The target was the DUF503 domain-containing protein of Dolosicoccus paucivorans.

Target sequence: MSYVIVTAYEVELYFFESHHLKDKRRVLKSLIQRGRQRFGLSISEVDHLDHWQTGTIGLAIVSNSDSHNERIIDRFLKAIEEWYPVEITKLSRY

Starting nanobody, numbered sequentially rather than by an antibody scheme: QVQLVESGGGLVQPGRSLRLSCAASGYNISYSLVAWYRQAPGKQRELVASIVGPSNTKYADSVKGRFTISRDNGKNTVYLQMNSLKPEDTAVYYCNVNKNDYWGQGTQVTVSS

This is the structural model for those sequences.
């Protein structure tokens, strides 16, 4: 029996240094790109697309282990607050 | 319907410990952003500690090294271990899920000699 474990989240972010929509979009574009490249995440902005200071991303990762997926996601969530002027304001698991 | 119930508050002497619990029903708080806030009389409610995901924690400077936030997803519960309590920690402590989405009623912590 094969184990295909997909782990997915919706993450709402507050961009506390943003003053215009292009400020948010610049930060979010970089954040998404690093999520894909450094963490292997499937990740996109999924809500608040036109909001200048709030953004919502959806992310997912697949492996044979939920605990492995959660460790990767945990590292990503810690990293984005360290690397970018963002605060995580909501997290919902799918 | 979602309910958050805080427990574990009380009257204690300085230097002692308390453990607060925030138990959720009607909503699965596993991995969600869960935060403890406190509000002392005449003061603004302030963030004490938060956890998002399994281990991404933050603490107010005034409690670092003394308080530990943790979660037990099997019990749908988040804890605040409060060690080396000081009179300045006296407040009503509130549990919040996903920044303002859900709040508990609060539990009183009083630290006095």
């Amino acid at each position: 029996m094969s184990y295909v474990i997909v782990t997915a989240y919706e993450v709402e972010l507050y961009f506390f240094e943003s003053h215009h929509l292009k400020d948010k979009r610049r930060v979010l574009k970089s954040l998404i790109q690093r999520g894909r490249q450094r963490f292997g995440l499937s990740i996109s902005e999924v809500d608040h697309l036109d909001h200048w200071q709030t953004g919502t991303i959806g992310l997912a990762i697949v492996s044979n282990s939920d605990s492995h997926n959660e460790r990767i996601i945990d590292r990503f969530l810690k990293a984005i607050e360290e690397w970018y002027p963002v605060e995580i304001t909501k997290l919902s698991r799918y | 319907q979602v309910q958050l119930v805080e427990s574990g508050g009380g009257l204690v002497q300085p230097g002692r410990s308390l453990r607060l619990s925030c138990a959720a029903s009607g909503y699965n708080i596993s991995y969600s952003l869960v935060a403890w806030y406190r509000q002392a009389p005449g003061k603004q409610r302030e963030l004490v500690a938060s956890i998002v995901g399994p281990s991404n924690t933050k603490y107010a400077d005034s409690v670092k090294g003394r308080f530990t936030i943790s979660r037990d997803n099997g019990k749908n519960t988040v804890y605040l271990q409060m060690n080396s309590l000081k009179p300045e920690d006296t407040a009503v402590y509130y549990c919040n899920v996903n920044k303002n989405d859900y709040w508990g009623q609060g539990t009183q912590v009083t630290v006095s000699s």

All structures and binding outcomes described here were computed, not measured.

## Variant 1

The starting nanobody, the initial reference, received p.Pro54His/p.Asn98Tyr/p.Asp101Glu. In CDR2, Pro54 had rested against target Asp74. In CDR3, Asn98 had hydrogen-bonded to the backbone of target Leu91 and touched target Lys90, with which Asp101 formed a salt bridge. In short, much weaker binding was predicted. No reliable binding mode emerged, leaving the cause unresolved.

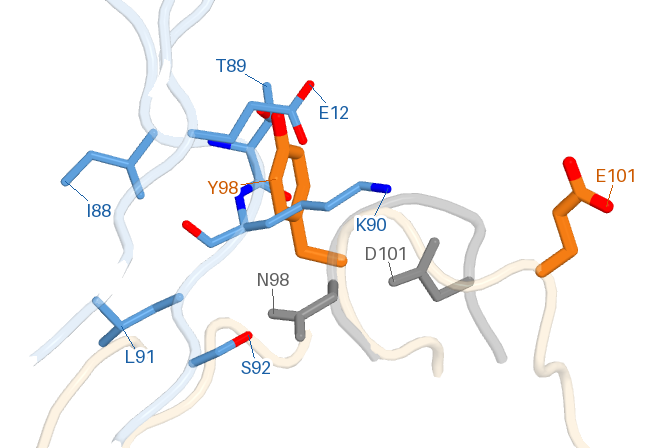
Mutations p.Asn98Tyr/p.Asp101Glu, overlaid on the reference pose near target Lys90 and Leu91, with old side chains gray, new ones orange and target residues blue. These views use one predicted model apiece and draw its polar contacts as dashes; some don't hold up in repeat predictions, and the text doesn't count them.

## Variant 2

Mutations p.Ser32Met/p.Asn98Tyr replaced two residues, in CDR1 and CDR3, that hydrogen-bonded to the backbone of target Leu91. The pair was annotated as affinity-reducing in the prediction. The nanobody docked differently, with Met32 against target Lys90 and Tyr98 against target Thr89. Losing both bonds together may have unsettled the original arrangement.

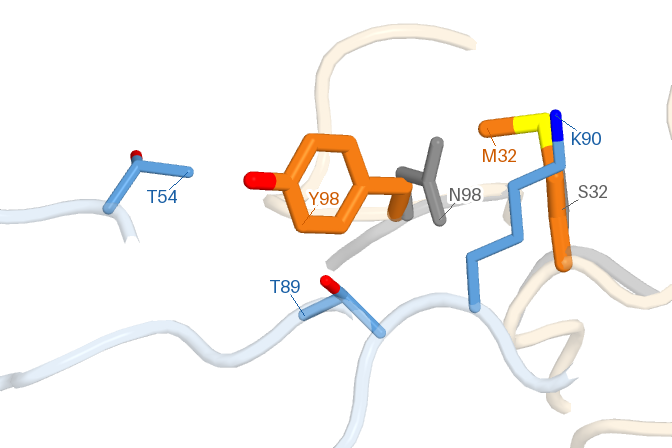
Mutations p.Ser32Met/p.Asn98Tyr near target Thr89 and Lys90, with the reference overlaid on the new pose.

## Variant 3

In CDR2, p.Ser55Asp/p.Asn56Leu altered a serine hydrogen-bonded to target Asp74 and Lys78 and an asparagine lying against that lysine. The model estimated essentially unchanged binding, and the reference was kept. Asp55 found no stable partner, whereas Leu56 contacted target Leu77 and Lys78. Added hydrophobic contact may have offset the lost hydrogen bonds.

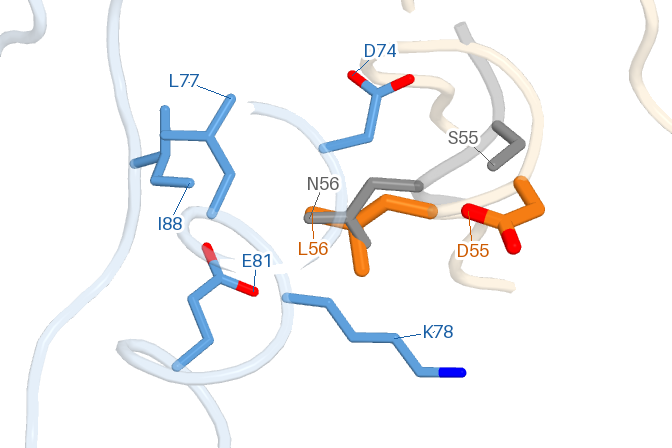
Mutations p.Ser55Asp/p.Asn56Leu near target Asp74, Leu77 and Lys78.

## Variant 4

This variant carried p.Tyr31Asn/p.Val52Tyr/p.Gly53Asp. Tyr31 had contacted target Tyr9, Glu70 and Arg93, Val52 had met target Ile88 and Leu91, and Gly53 had grazed target Asp74 and Leu91. The computed verdict was that binding worsened. The complex could not be modelled dependably, although an aspartate beside target Asp74 could plausibly have been repelled.

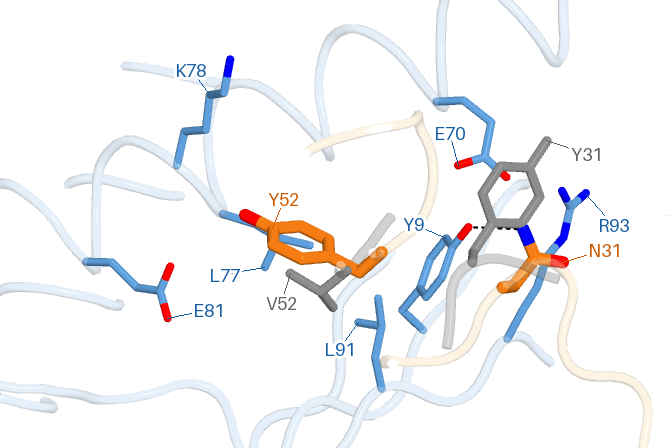
Mutations p.Tyr31Asn/p.Val52Tyr near target Tyr9, Glu70 and Leu91.

## Variant 5

Mutations p.Gly53Asn/p.Asn98Asp/p.Lys99Pro changed the lightly engaged Gly53, the Asn98 bonded to target Leu91, and Lys99, which paired backbones with target Thr89 and formed a salt bridge with target Glu87. Predicted affinity fell sharply, and the placement was uncertain. Proline lacks an amide hydrogen and may have disrupted the backbone pairing, but its effect was not isolated.

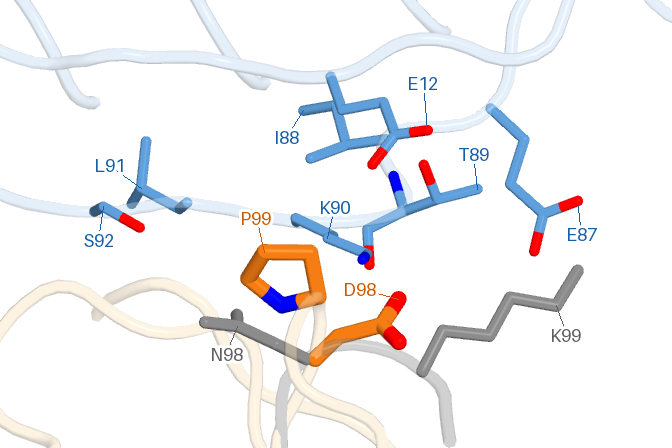
Mutations p.Asn98Asp/p.Lys99Pro, overlaid on the reference pose near target Glu87, Thr89 and Leu91.

## Variant 6

The single mutation p.Gly53Arg added a long, basic side chain where glycine had only brushed target Asp74 and Leu91. It was a predicted gain for binding and entered the reference. Arg53 formed salt bridges with target Glu70 and Asp74, hydrogen-bonded to target Tyr9 and touched target Leu77. Complementing this acidic helix face apparently outweighed the loss of binder Ser55's hydrogen bonds and Val52's contact with target Leu91.

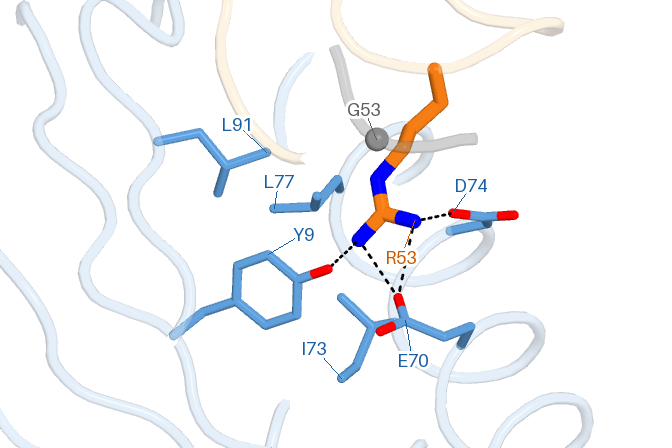
Mutation p.Gly53Arg near target Tyr9, Glu70, Asp74 and Leu77.

## Variant 7

Mutation p.Tyr31Phe removed the hydroxyl from a CDR1 ring lying against target Tyr9 and Arg93. In brief, no change in binding was expected, and the reference stood. Phe31 kept both contacts, suggesting that the hydroxyl contributed little.

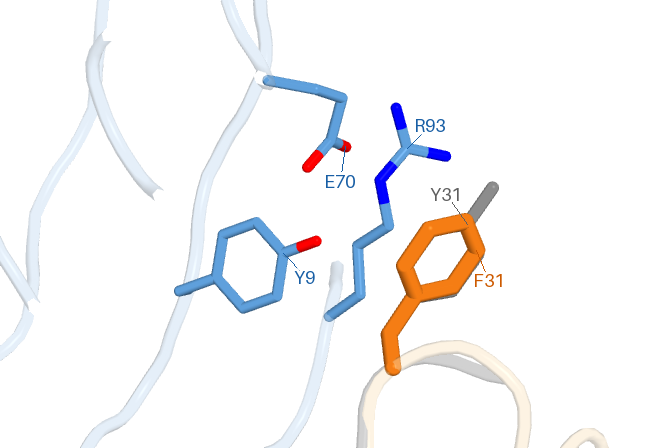
Mutation p.Tyr31Phe near target Tyr9 and Arg93.

## Variant 8

Mutations p.Tyr31Phe/p.Arg53His/p.Asn98Leu combined the same ring change with replacement of Arg53, salt-bridged to target Glu70 and Asp74, and Asn98, bonded to target Leu91. The computed annotation was strongly affinity-reducing, and no trustworthy pose was found. Because Phe31 alone had been neutral, suspicion fell on the short, largely uncharged histidine and on leucine, whose side chain cannot hydrogen-bond.

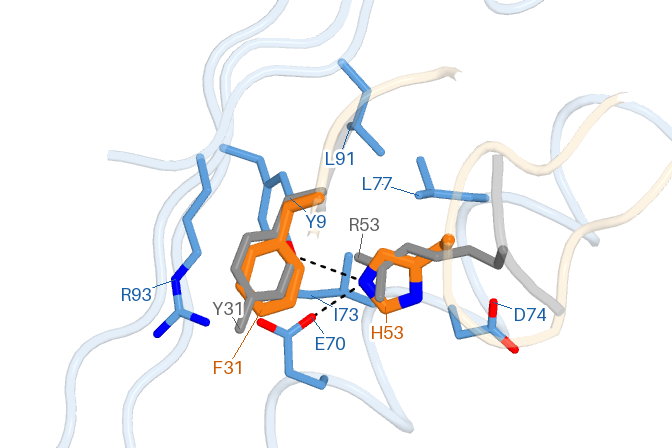
Mutations p.Tyr31Phe/p.Arg53His near target Tyr9, Glu70, Asp74 and Arg93.

## Variant 9

With p.Arg53Tyr/p.Asn98Gln/p.Asp101Ala, the changes fell on Arg53 at the target's acidic helix and on Asn98 and Asp101, both beside target Lys90. The model estimated greatly diminished binding and gave no convincing orientation. Removing charged partners for two separate parts of the target was a possible cause.

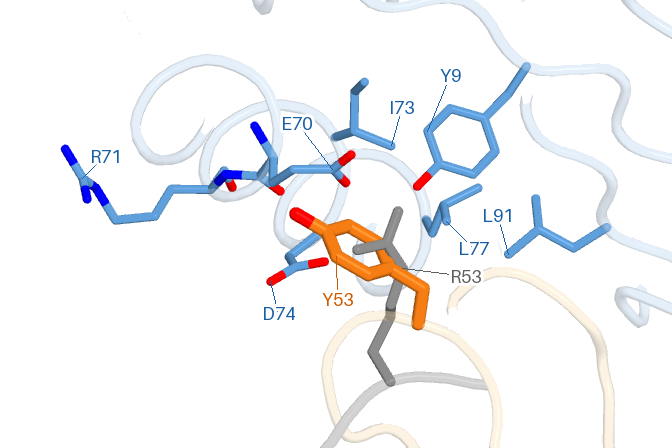
Mutation p.Arg53Tyr, overlaid on the reference pose near target Tyr9, Glu70 and Asp74.

## Variant 10

This variant carried p.Ser32Met/p.Arg53Gly/p.Lys99Thr. Ser32 had bonded to the backbone of target Leu91, Arg53 had paired with target Glu70 and Asp74, and Lys99 had run alongside target Thr89. The predicted verdict was improved binding, and all three mutations were carried forward.

Thr99 hydrogen-bonded through its side chain to the backbone of target Thr89, while Met32 and Gly53 made only glancing contacts. Binder Val52 regained target Leu91, and Ser55 recovered its bonds to target Asp74 and Lys78, although Asn56 lost one to target Glu81. Together, these gains may have compensated for the arginine's salt bridges.

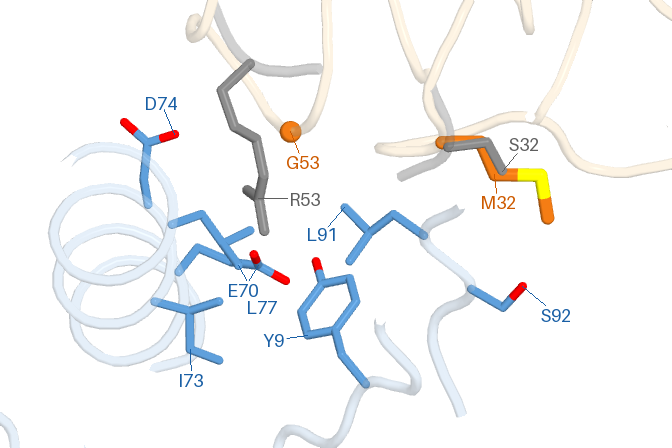
Mutations p.Ser32Met/p.Arg53Gly near target Glu70, Asp74, Leu91 and Ser92.

## Variant 11

Mutations p.Tyr31Ser/p.Asn98Leu/p.Thr99Gln replaced the ring contacting target Tyr9, Glu70 and Arg93 and the side chains bonded to the backbone of target Leu91 and Thr89. Modelled affinity worsened markedly. The nanobody shifted: Ser31 paired backbones with target Leu91, Leu98 scarcely reached target Glu87, and Gln99 bonded to target Glu12. CDR2 lost contacts with target Asp74 and Lys78, suggesting that the new position suited the helix poorly.

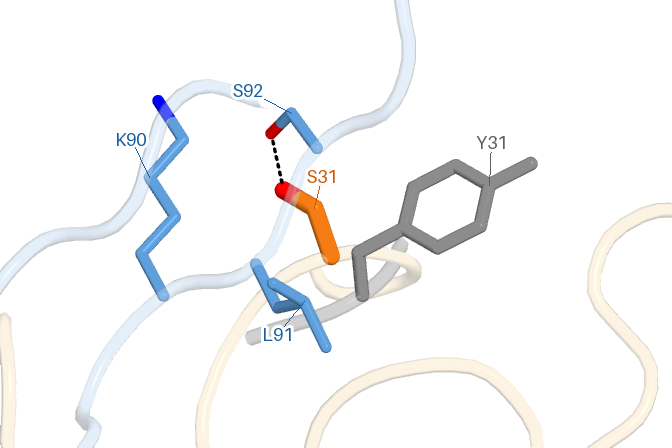
Mutation p.Tyr31Ser near target Lys90, Leu91 and Ser92, with the reference overlaid on the new pose.

## Variant 12

Mutations p.Asn98Ser/p.Asp101Glu shortened one neighbour of target Lys90 and lengthened the other, its salt-bridge partner. The pair was a large predicted loss for binding. Ser98 still touched the lysine but missed asparagine's bond to target Leu91, and Glu101 kept the salt bridge without the close packing. Side-chain length therefore seemed to matter at one or both positions.

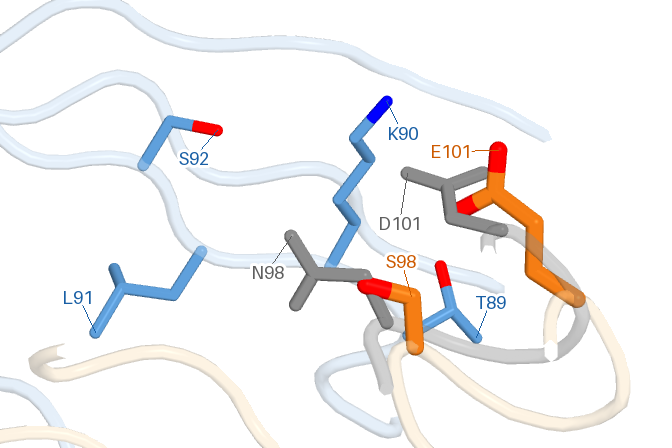
Mutations p.Asn98Ser/p.Asp101Glu near target Lys90 and Leu91.

## Variant 13

Three CDR2 residues changed in p.Val52Ile/p.Pro54Val/p.Lys58Glu. They had contacted, respectively, target Ile88 and Leu91, target Asp74, and target Glu81, the last through a salt bridge. In summary, far poorer binding was expected. No dependable structure resulted, but reversing the charge opposite target Glu81 was a plausible contributor.

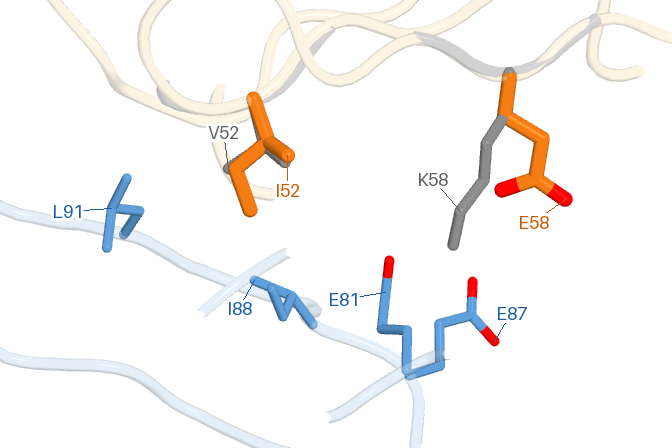
Mutations p.Val52Ile/p.Lys58Glu, overlaid on the reference pose near target Glu81, Ile88 and Leu91.

## Variant 14

Mutations p.Met32Ser/p.Pro54Leu replaced a methionine that skimmed target Leu91 and Ser92 and a proline resting on target Asp74. The prediction annotated the pair as affinity-enhancing, and it became the reference.

Ser32 again bonded to the backbone of target Leu91. Leu54 lay against target Glu70 and Asp74 and bonded to the latter through its backbone, probably using the amide hydrogen that proline lacks. Binder Asn56 also gained bonds to target Asp74, and Thr99 paired backbones with target Thr89. These additions apparently outweighed lost contacts with target Lys78 and Arg93.

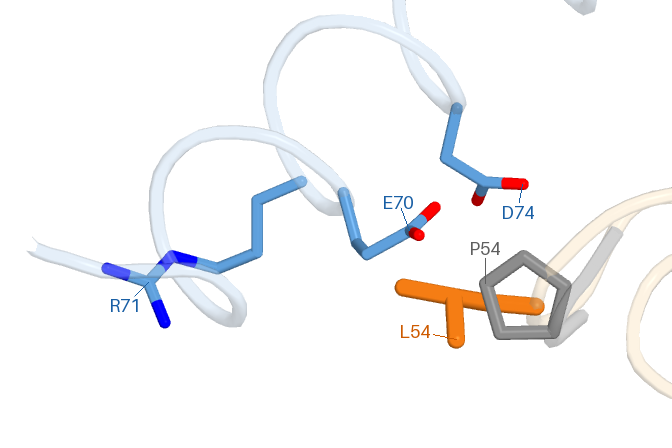
Mutation p.Pro54Leu near target Glu70, Arg71 and Asp74.

## Variant 15

This variant carried p.Val52Arg/p.Lys58His/p.Asn98Arg. Val52 had sat against target Ile88 and Leu91, Lys58 had paired with target Glu81, and Asn98 had contacted target Lys90 and Leu91. The model estimated substantially diminished binding and could not place the nanobody reliably. Arginine may have suited neither the hydrophobic patch nor the vicinity of a lysine.

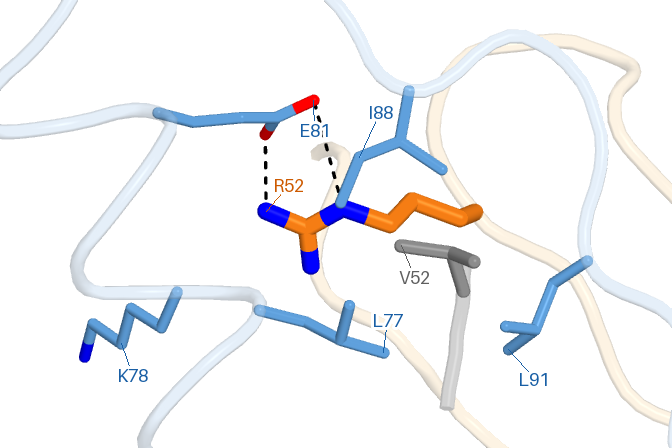
Mutation p.Val52Arg near target Leu77, Ile88 and Leu91.

## Variant 16

Mutation p.Thr99Val exchanged a hydroxyl for a methyl group in a residue that engaged target Thr89 through packing, backbone pairing and a side-chain hydrogen bond. The computed verdict was worsened binding. Val99 retained the first two interactions and lost only the third. Since the two residues are similar in shape, this comparison implicated the hydroxyl's bond to the target backbone.

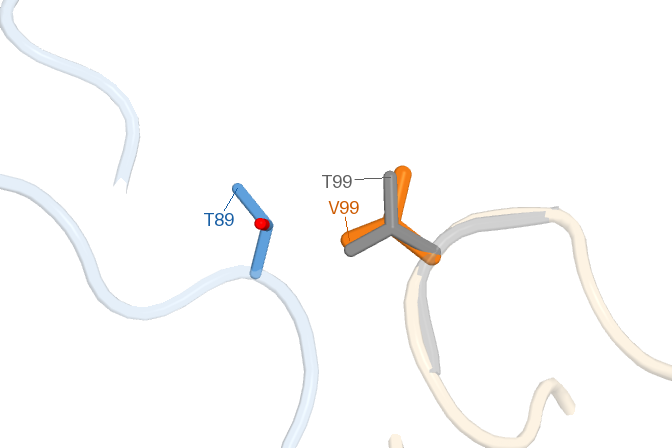
Mutation p.Thr99Val beside target Thr89.

## Variant 17

Mutations p.Leu54Arg/p.Asn98Asp/p.Thr99Ser altered the leucine on target Glu70 and Asp74 and the residues bonded to target Leu91 and Thr89. Predicted affinity dropped steeply. Asp98 and Ser99 kept their side-chain bonds, but Arg54 lost the leucine's packing and approached target Arg71. Backbone pairing at binder position 99 disappeared, as did the salt bridge from binder Asp101 to target Lys90. Repulsion between the arginines may have compounded these losses.

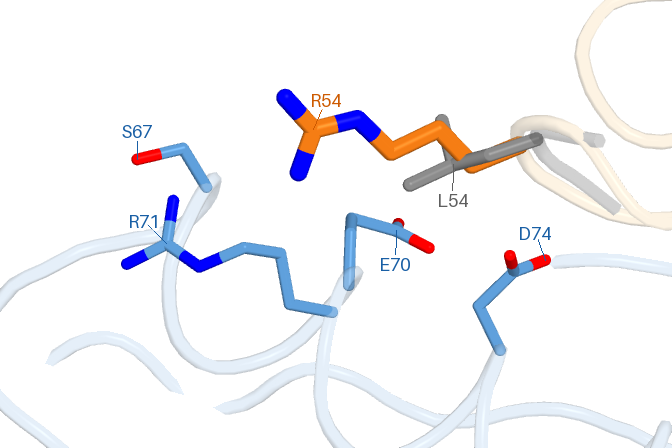
Mutation p.Leu54Arg near target Glu70, Arg71 and Asp74.

## Variant 18

In p.Leu54Arg/p.Asn56Gln/p.Asp101Glu, the same leucine mutation accompanied lengthening of Asn56, which contacted target Asp74 and Lys78, and of Asp101, paired with target Lys90. The combination was a major computed loss for binding. Arg54 again lay near target Arg71, Gln56 bonded to the backbone of target Lys78 instead of to Asp74, and Glu101 kept only the salt bridge. Like-charge repulsion and a looser fit probably both contributed.

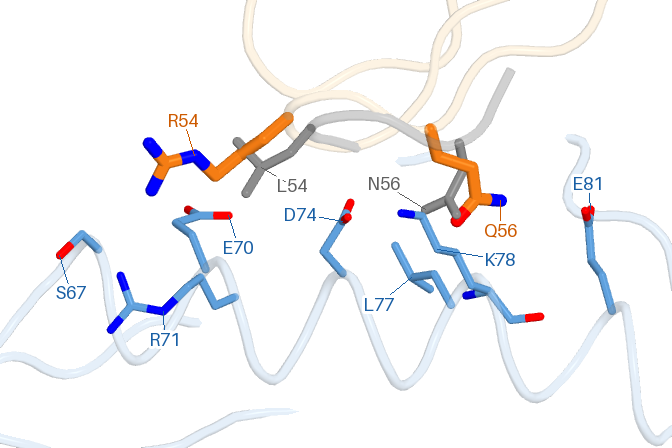
Mutations p.Leu54Arg/p.Asn56Gln near target Arg71, Asp74 and Lys78.

## Variant 19

This variant carried p.Ser32Met/p.Leu54Ile/p.Ser55Thr. Ser32 had bonded to target Leu91, Leu54 had covered target Glu70 and Asp74, and Ser55 had bonded to that aspartate. In short, better binding was predicted, and the mutations were retained.

Ile54 extended the packing to target Arg71, Thr55 held target Asp74 through both backbone and side chain, and Met32 traded serine's bond for contact with target Ser92. Binder Asn56 moved from target Asp74 and Lys78 to Glu81, and Asn98 gained a bond to target Ser92. The β-branched pair may have fitted the helix more closely, although no mutation was isolated.

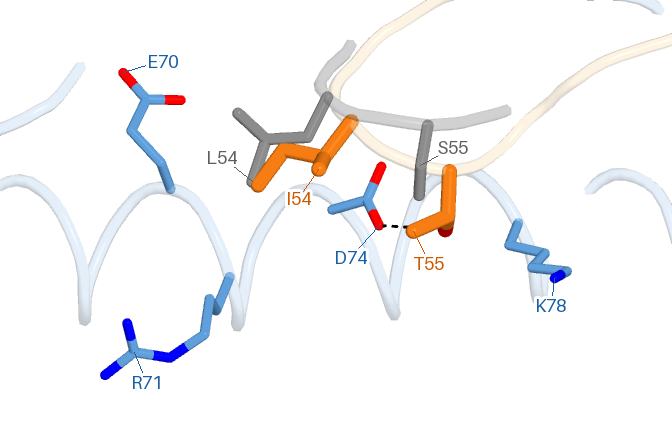
Mutations p.Leu54Ile/p.Ser55Thr near target Glu70, Arg71 and Asp74.

## Final design and target preferences

Variant 19 was the best overall, with a confidently modelled interface and far better predicted binding than the starting nanobody, from which it differed by p.Ser32Met/p.Pro54Ile/p.Ser55Thr/p.Lys99Thr.

Final sequence: QVQLVESGGGLVQPGRSLRLSCAASGYNISYMLVAWYRQAPGKQRELVASIVGITNTKYADSVKGRFTISRDNGKNTVYLQMNSLKPEDTAVYYCNVNTNDYWGQGTQVTVSS

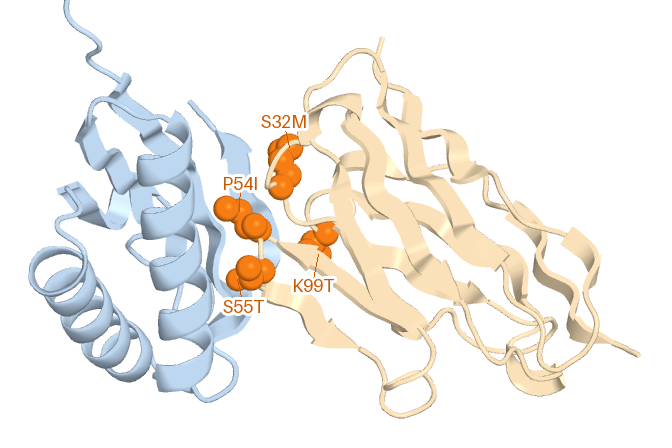
The final complex, with the target pale blue, the nanobody pale orange and side chains differing from the start as orange spheres.

Along the target strand from Ile88 to Ser92, the predictions favored short polar side chains in CDR3: Thr99 and Asn98 to bond with the target backbone, and Asp101 to pair with target Lys90. Binder Val52 and Leu33 supplied hydrophobic contact there, and position 32 accepted serine or methionine.

On the target helix, they favored an aliphatic residue at binder position 54, a small hydroxyl-bearing residue at 55 for target Asp74, and Lys58 opposite target Glu81. Binder position 31 tolerated tyrosine or phenylalanine. Arginine at 53 helped in the starting background but proved dispensable.

The predictions disfavored removing the hydroxyl of binder Thr99 and placing arginine at position 54, beside target Arg71. Every variant replacing binder Val52, Lys58, Asn98 or Asp101 also fared worse, although none of these residues was changed alone.